Target, arsenate reductase from Streptococcus: MLTIYFGNSSKEQEKYEQFFDAHHIEYQKRLADKMGRRQLMALLAQTPDCFEILSPALLKYKRSRRFHFNQLLDLILVRPSRYLRLPIVIANDMVYAGVTLEDLRIFLPRDEKRRHYQELLSKE

Starting binder, a nanobody of 116 residues: QLQLVESGGGLVQAGGSMRLSCAASGSGSIPVMGWHRQAPGKQRELVAAIVEGITDYDDSVKGRFTISRDNTKNTVYLQMNSLKVEDTAVYYCARLDFNTDRFDYWGQGTQVTVSS

Modelled complex:
């Protein structure tokens, strides 16, 4: 079972959910703008560089001496849908940010993944 | 105990300007302040927030509204320029509570009415 954080676009959300349903992938959906500090800290702790899951607009704060981690958390919590690279998928204790529809192949069951690779190899 | 008091609302013509103030009284620092608004029949929405001098704006007000803070007076302001009829709402000052991660402390609100 995976967890996915969506932004505010219901139309984009439907495309991801259709993929999960079609491939029988169990998932729990959440809205990023309802995220709390505890959830955000857990999310950031799962990656060696938290800026990999943050919006590029926040990169200017990565090396800033005038911007502390708690201030970064506060800013993100004001409007997570702007400051996180959504959608974010959490699966097998791994965090994937900015997940595209094409990227969803990563979450296919192991048997489907092996079949997919074999199909790609046979087309060459 | 924290108290937030909004002031500065009223009636203004479209294209006009207005400045709201939110005076905070009570003990403790208030690191994250925001302005929300609620139009008739709509849900309350975050208009602008300030995190130690870094500002965040709803896209509908960006470029027209400016949030600012005077730490010596413990006061937060919302300067509203180029007002539109769609900006008509009750405006609330609020604080982000670190324990709940929500804007939990609200003033009573101030009515802003923009006439065409």
């Amino acid at each position: 079972m995976l967890t996915i954080y969506f932004g505010n676009s219901s139309k984009e959300q439907e495309k991801y959910e259709q993929f999960f349903d079609a491939h029988h992938i169990e998932y729990q959906k959440r809205l990023a703008d309802k995220m709390g500090r505890r959830q955000l800290m857990a999310l950031l702790a799962q990656t060696p560089d938290c800026f990999e899951i943050l919006s590029p607009a926040l990169l200017k704060y990565k090396r800033s001496r005038r911007f502390h981690f708690n201030q970064l958390l506060d800013l993100i919590l004001v409007r997570p849908s702007r400051y996180l690279r959504l959608p974010i998928v959490i699966a097998n204790d791994m965090v994937y940010a900015g997940v595209t529809l094409e990227d969803l192949r990563i979450f296919l069951p192991r048997d489907e993944k092996r079949r997919h690779y074999q199909e790609l190899l046979s087309k060459e | 105990q924290l108290q937030l008091v909004e002031s500065g609302g009223g009636l203004v013509q479209a294209g006009g300007s207005m400045r709201l103030s939110c005076a905070a009284s009570g003990s403790g620092s208030i690191p994250v302040m925001g302005w929300h608004r609620q139009a008739p029949g709509k849900q309350r929405e975050l208009v602008a927030a300030i995190v130690e001098g870094i500002t965040d704006y709803d896209d509908s007000v960006k470029g027209r509204f400016t949030i600012s803070r005077d730490n010596t007076k413990n006061t937060v302001y919302l300067q509203m320029n180029s007002l539109k009829v769609e900006d008509t709402a009750v405006y609330y000052c609020a604080r982000l509570d670190f324990n709940t991660d929500r804007f939990d402390y609200w003033g009573q609100g101030t009515q802003v009415t923009v006439s065409s």

The site centres on a largely helical stretch of the target, where hydrophobic Leu75 and Val78 lie between Gln71 and Asp74 at one end and Arg79, Arg82 and Tyr83 at the other. The binder covers it mainly with CDR2, helped by CDR1 and the framework, while CDR3 reaches target Gly36, Arg37 and Asp74. Numbering is sequential along each chain and follows no antibody scheme. All structures and outcomes here are computed predictions, unverified by experiment.

## Variant 1: p.Ala49Asp

The predicted effect of p.Ala49Asp is a large drop in target engagement relative to the starting design. Binder Ala49, in CDR2, rests against target Val78, and with aspartate the model finds no reliable pose. Pressing a carboxylate against a hydrophobic side chain probably strips it of water without offering a partner.

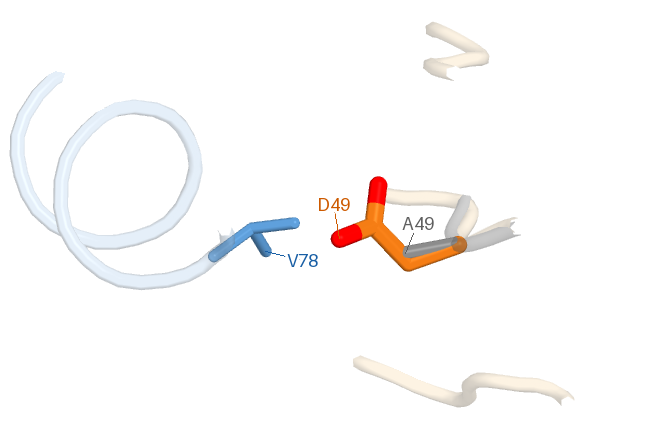
Close-up of p.Ala49Asp laid onto the earlier design's pose, with the old side chain gray, the new one orange and target Val78 blue. Each close-up shows one of several predicted models, with close polar atoms joined by dashes; the discussion ignores those that don't recur across predictions.

## Variant 2: p.Asp56Tyr

For p.Asp56Tyr, predicted binding is sharply down. Binder Asp56, in CDR2, forms salt bridges with target Arg79 and Arg82, hydrogen bonds to Tyr83 and touches Val78. The tyrosine variant cannot be placed with confidence. A bulky, neutral ring seems a poor replacement for a compact acid beside these arginines.

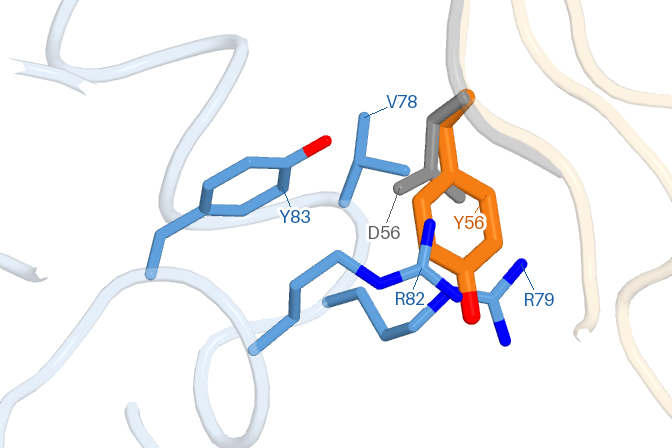
Substitution p.Asp56Tyr on the earlier pose, with target Val78, Arg79, Arg82 and Tyr83.

## Variant 3: p.Val51Leu

Modelled binding after p.Val51Leu is far worse than that of the best design so far, still the starting sequence. Binder Val51, in CDR2, lies against target Asp74 and Leu75, whereas leucine yields no dependable complex. Both side chains are hydrophobic, so the loss suggests a space fitted closely to valine.

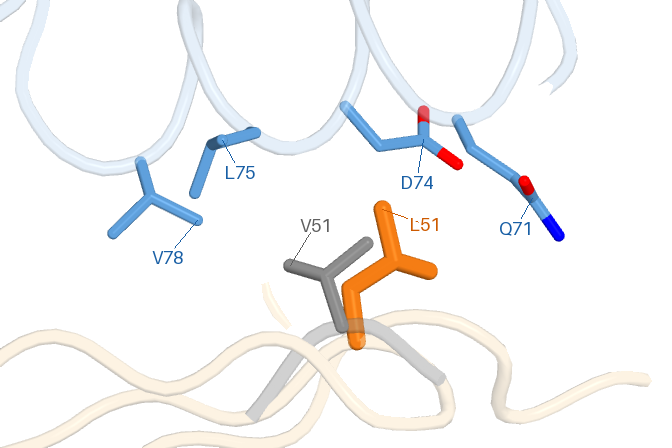
Substitution p.Val51Leu on the earlier pose, with target Gln71, Asp74, Leu75 and Val78.

## Variant 4: p.Asp58Ser

For p.Asp58Ser, the model reports severely impaired binding. Binder Asp58, in CDR2, pairs with target Arg79, and with serine the binder's placement becomes uncertain. Serine is polar but uncharged and cannot keep the salt bridge, which may be what holds this edge of the interface in place.

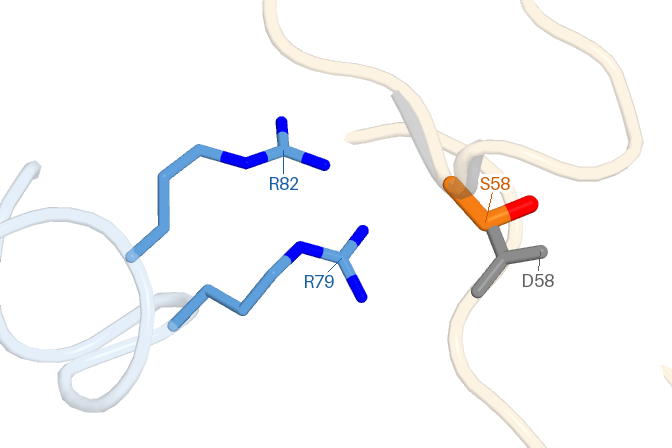
Substitution p.Asp58Ser on the earlier pose, with target Arg79 and Arg82.

## Variant 5: p.Glu52Leu

Under p.Glu52Leu, predicted affinity falls steeply. Binder Glu52, in CDR2, lies along target Gln71 and hydrogen bonds to it, while the leucine variant has no convincing pose. A branched hydrocarbon offers the glutamine amide no polar partner, which probably contributes to the loss.

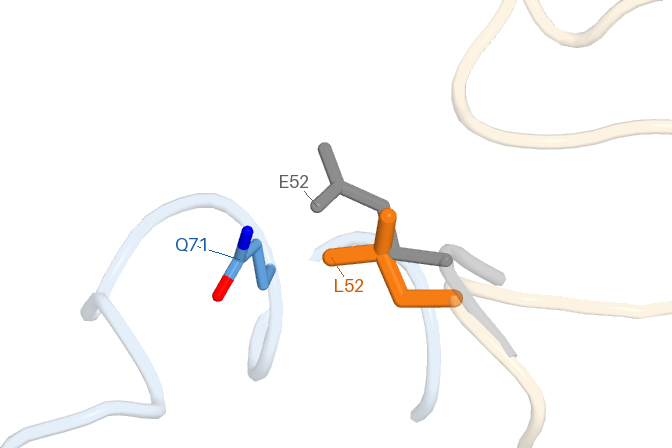
Substitution p.Glu52Leu beside target Gln71.

## Variant 6: p.Glu52Arg

The p.Glu52Arg variant is expected to bind less tightly than the best design so far. Arginine still touches target Gln71 and adds a salt bridge to target Asp74, but glutamate's hydrogen bond to Gln71 is gone. The new charge pair apparently does not repay what the glutamate provides.

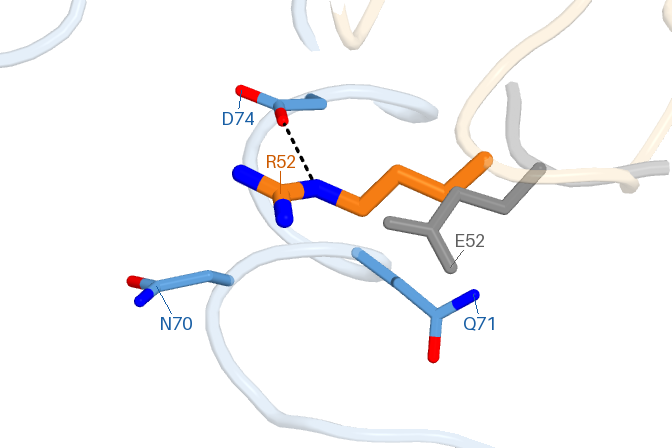
Substitution p.Glu52Arg with target Asn70, Gln71 and Asp74.

## Variant 7: p.Asp56Trp

The computed effect of p.Asp56Trp is greatly reduced target engagement. No trustworthy complex emerges to replace aspartate's network with target Arg79, Arg82 and Tyr83. Like tyrosine, tryptophan offers a broad aromatic surface where a small charged group seems to be needed.

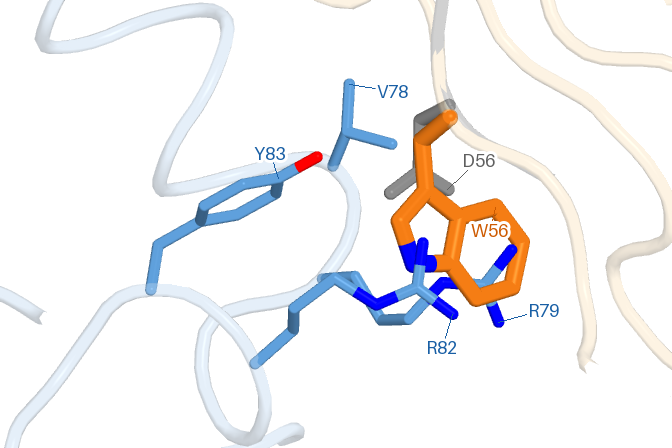
Substitution p.Asp56Trp on the earlier pose, with target Val78, Arg79, Arg82 and Tyr83.

## Variant 8: p.Asp56Leu

The prediction for p.Asp56Leu is that binding is far down, and the pose is unresolved. Leucine is nearer aspartate in size and could in principle suit target Val78, but it can neither pair with the target's arginines nor hydrogen bond to its Tyr83. Aromatic bulk alone is thus unlikely to explain the losses here.

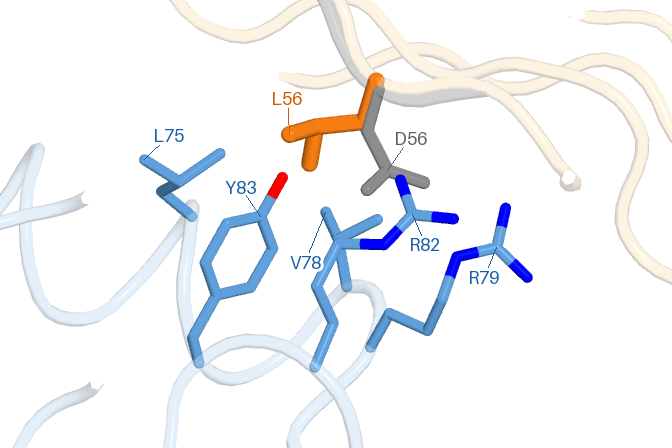
Substitution p.Asp56Leu on the earlier pose, with target Leu75, Val78, Arg79, Arg82 and Tyr83.

## Variant 9: p.Val51Tyr

After p.Val51Tyr, computed binding is much worse than that of the best design so far. Valine's fit against target Asp74 and Leu75 gives way to an uncertain placement. As with leucine, a longer side chain may hold CDR2 away from the target helix.

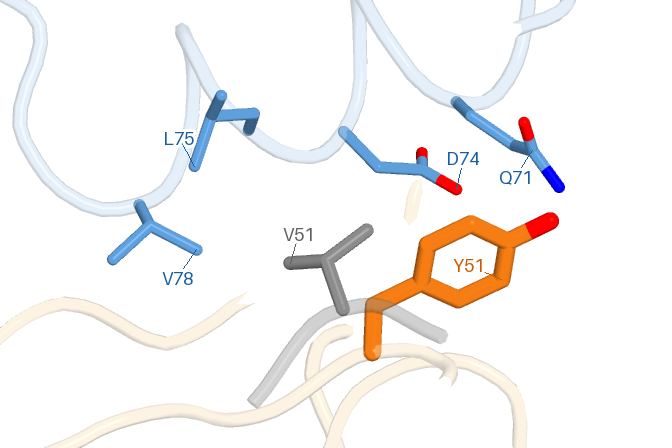
Substitution p.Val51Tyr on the earlier pose, with target Gln71, Asp74, Leu75 and Val78.

## Variant 10: p.Glu52Met

The model gives p.Glu52Met impaired binding, with no well-defined pose. Methionine is unbranched and has roughly glutamate's reach, but is a poor hydrogen-bond partner for target Gln71. The penalty is smaller than with leucine, a difference the contacts do not explain.

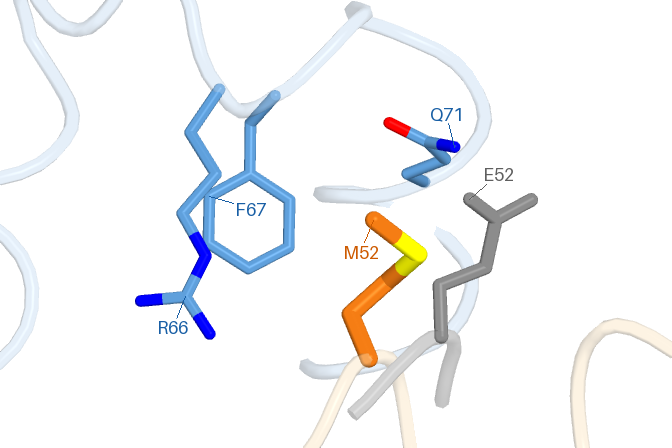
Substitution p.Glu52Met with target Arg66, Phe67 and Gln71.

## Variant 11: p.Asp56Glu

With p.Asp56Glu, modelled affinity drops heavily, and the binder is not reliably positioned. Glutamate keeps the negative charge but carries it one methylene farther out. Charge alone therefore seems insufficient: the carboxylate probably needs aspartate's exact reach to meet target Arg79, Arg82 and Tyr83.

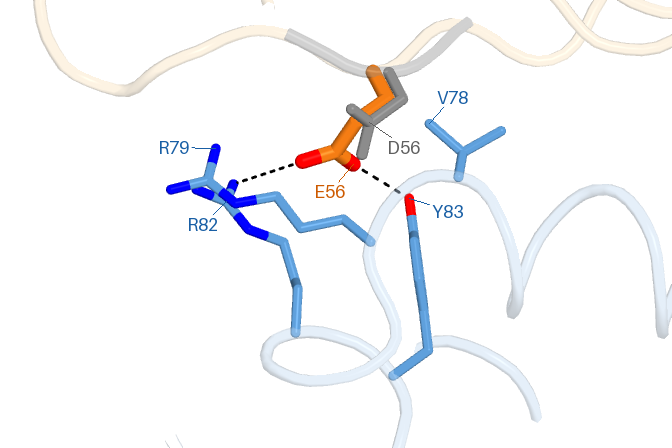
Substitution p.Asp56Glu with target Val78, Arg79, Arg82 and Tyr83.

## Variant 12: p.Ala49Val

The p.Ala49Val variant is predicted to bind far less tightly, so the starting sequence remains the best design so far. Alanine's methyl group meets target Val78, but valine produces no credible pose despite being hydrophobic too. Branching so near the backbone may be hard to accommodate here.

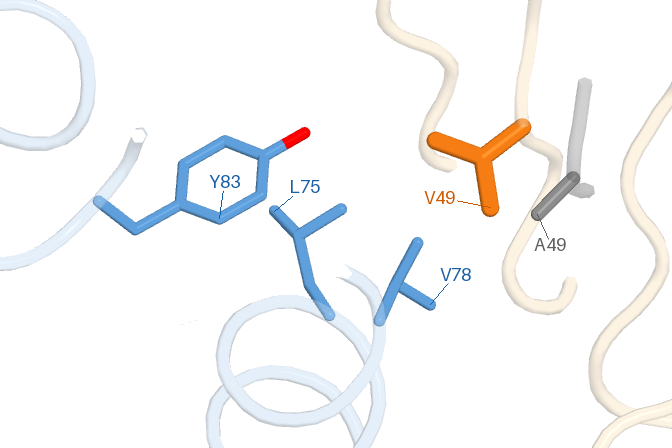
Substitution p.Ala49Val with target Leu75, Val78 and Tyr83.

## Variant 13: p.Phe98Arg

The predicted effect of p.Phe98Arg is improved target engagement, and the substitution is carried forward. Binder Phe98, in CDR3, sets a nonpolar ring against target Asp74. Arginine makes a salt bridge there instead and also lies against target Arg37, while binder Asp101 gains contact with target Leu77. Pairing with the acid seems to outweigh any repulsion between the arginines.

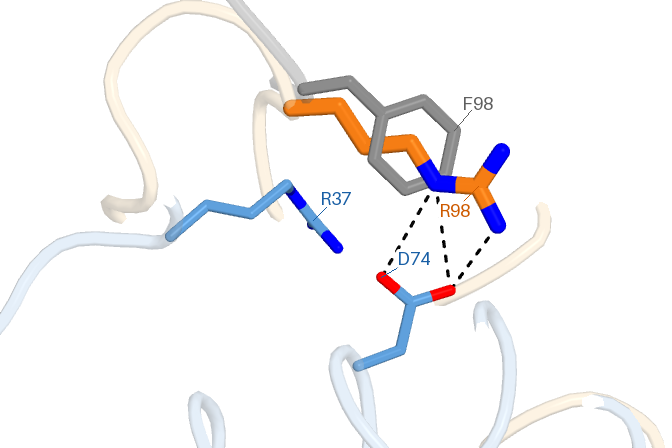
Substitution p.Phe98Arg with target Arg37 and Asp74.

## Variant 14: p.Val51Gln

For p.Val51Gln, made on the design carrying Arg98, computed binding is steeply down. In that design, binder Val51 touches target Gln71 as well as Asp74 and Leu75. Glutamine leaves the pose in doubt. Longer aliphatic, aromatic and polar replacements all fare badly, which points to valine's compact shape.

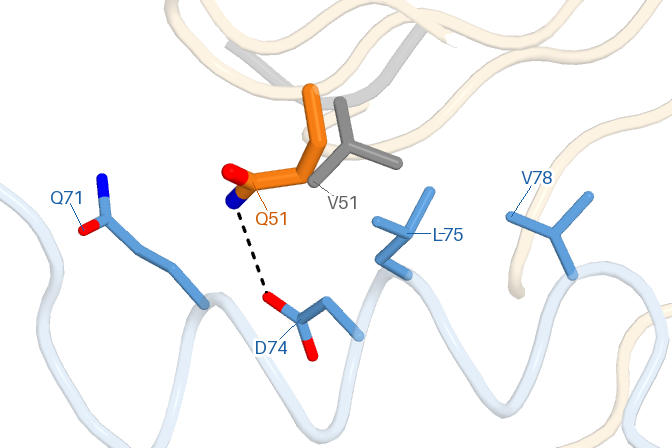
Substitution p.Val51Gln with target Gln71, Asp74, Leu75 and Val78.

## Variant 15: p.Asp56Ser

Predicted binding after p.Asp56Ser is far worse than that of the best design so far. Serine keeps the hydrogen bond to target Tyr83 but loses the salt bridges to Arg79 and Arg82 and the packing against Val78 and Tyr83. The backbone hydrogen bond from binder Tyr57 to target Arg82 also disappears. Small size and polarity appear inadequate without the charge.

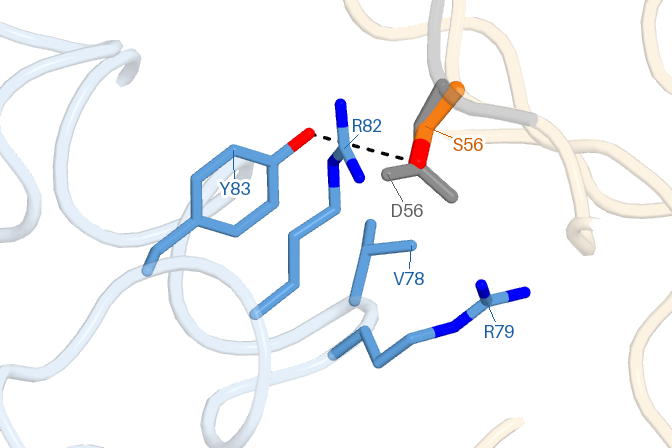
Substitution p.Asp56Ser with target Val78, Arg79, Arg82 and Tyr83.

## Variant 16: p.Val32His

For p.Val32His, the model returns strongly impaired binding. Binder Val32, in CDR1, sits against target Asp74, and the histidine variant settles into no clear arrangement. Although histidine can hydrogen bond to an acid, its ring may be too large for this spot.

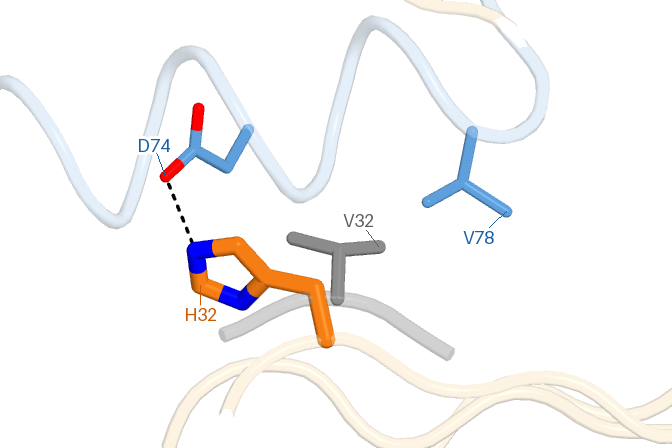
Substitution p.Val32His with target Asp74 and Val78.

## Variant 17: p.Ala49Leu

Under p.Ala49Leu, predicted affinity goes down. Leucine keeps alanine's contact with target Val78, which binder Leu96 and Phe103 now also touch, and binder Arg98 adds packing against target Asp74. However, binder Leu46 loses contact with target Arg79, and binder Asp56 loses both its Arg79 salt bridge and its Val78 contact. The added packing seems to come at the expense of more valuable interactions.

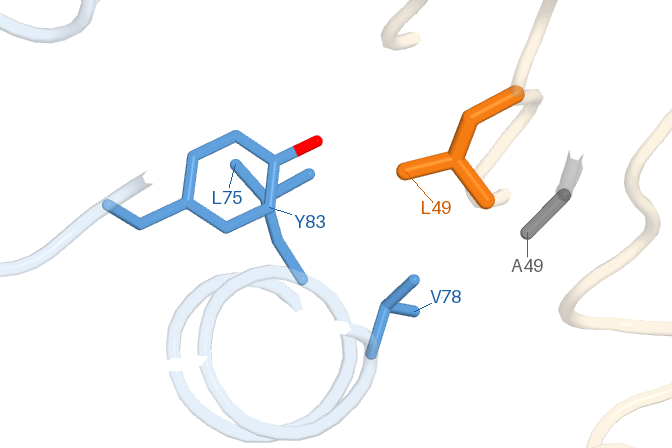
Substitution p.Ala49Leu with target Leu75, Val78 and Tyr83.

## Variant 18: p.Ile54Gly

The p.Ile54Gly variant is expected to bind more tightly than the best design so far, and Gly54 is carried forward alongside Arg98. Binder Ile54, in CDR2, contacts target Tyr61, Phe67 and Leu75. Glycine only grazes Tyr61 and Phe67, and binder Asp101 loses contact with target Leu77. These losses do not explain the gain, though glycine's backbone freedom might ease the CDR2 turn.

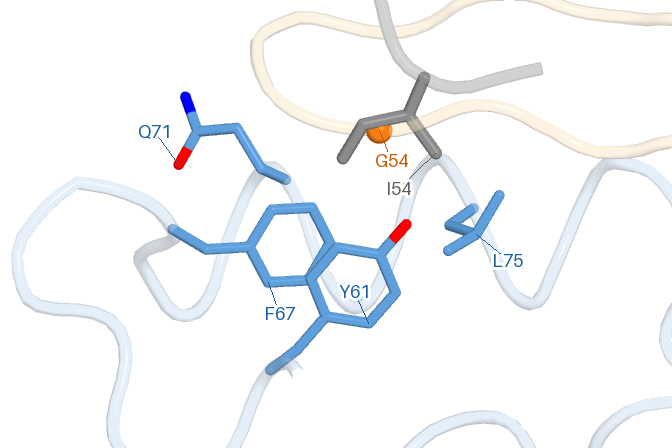
Substitution p.Ile54Gly with target Tyr61, Phe67, Gln71 and Leu75.

## Variant 19: p.Arg98Phe

The modelled effect of p.Arg98Phe is reduced target engagement, so the binder keeps Arg98. The restored phenylalanine merely brushes target Arg37 and Asp74, giving up arginine's packing against the former and salt bridge with the latter. Arginine is thus favored whether binder position 54 holds isoleucine or glycine.

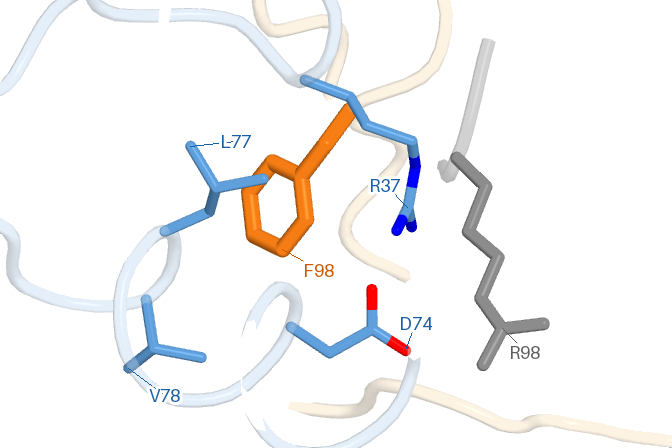
Substitution p.Arg98Phe with target Arg37, Asp74, Leu77 and Val78.

## The best design and what the target favors

The best design overall carries p.Ile54Gly and p.Phe98Arg. Its predicted binding is far better than that of the starting design, and its interface is modelled with moderate confidence.

Final sequence: QLQLVESGGGLVQAGGSMRLSCAASGSGSIPVMGWHRQAPGKQRELVAAIVEGGTDYDDSVKGRFTISRDNTKNTVYLQMNSLKVEDTAVYYCARLDRNTDRFDYWGQGTQVTVSS

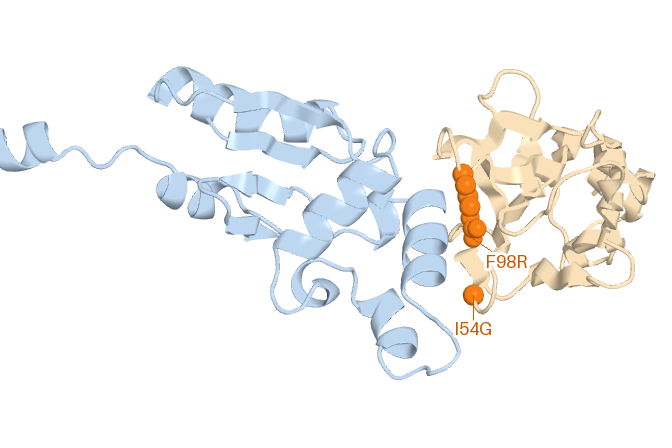
The whole final complex, with the target pale blue, the binder pale orange and the substituted positions 54 and 98 as orange spheres.

The predictions favor a binder that matches the charges at both ends of the site. Binder Asp56 and Asp58 pair with target Arg79 in the final model, and framework Asp59 with target Arg82. Position 56, which also hydrogen bonds to target Tyr83, prefers aspartate to every replacement tried, even glutamate. At the other end, binder Glu52 hydrogen bonds to target Gln71, and binder Asp101 pairs with target Arg37. An arginine facing target Asp74 helps from binder position 98, but not from 52.

Between the charges, the predictions favor compact nonpolar side chains: binder Val32, Ala49 and Val51 against target Asp74, Leu75 and Val78. Glycine is preferred to isoleucine at binder position 54 despite touching less. The changes to avoid are enlarging the small central residues and giving up the CDR2 acids, even where a replacement offers more contact.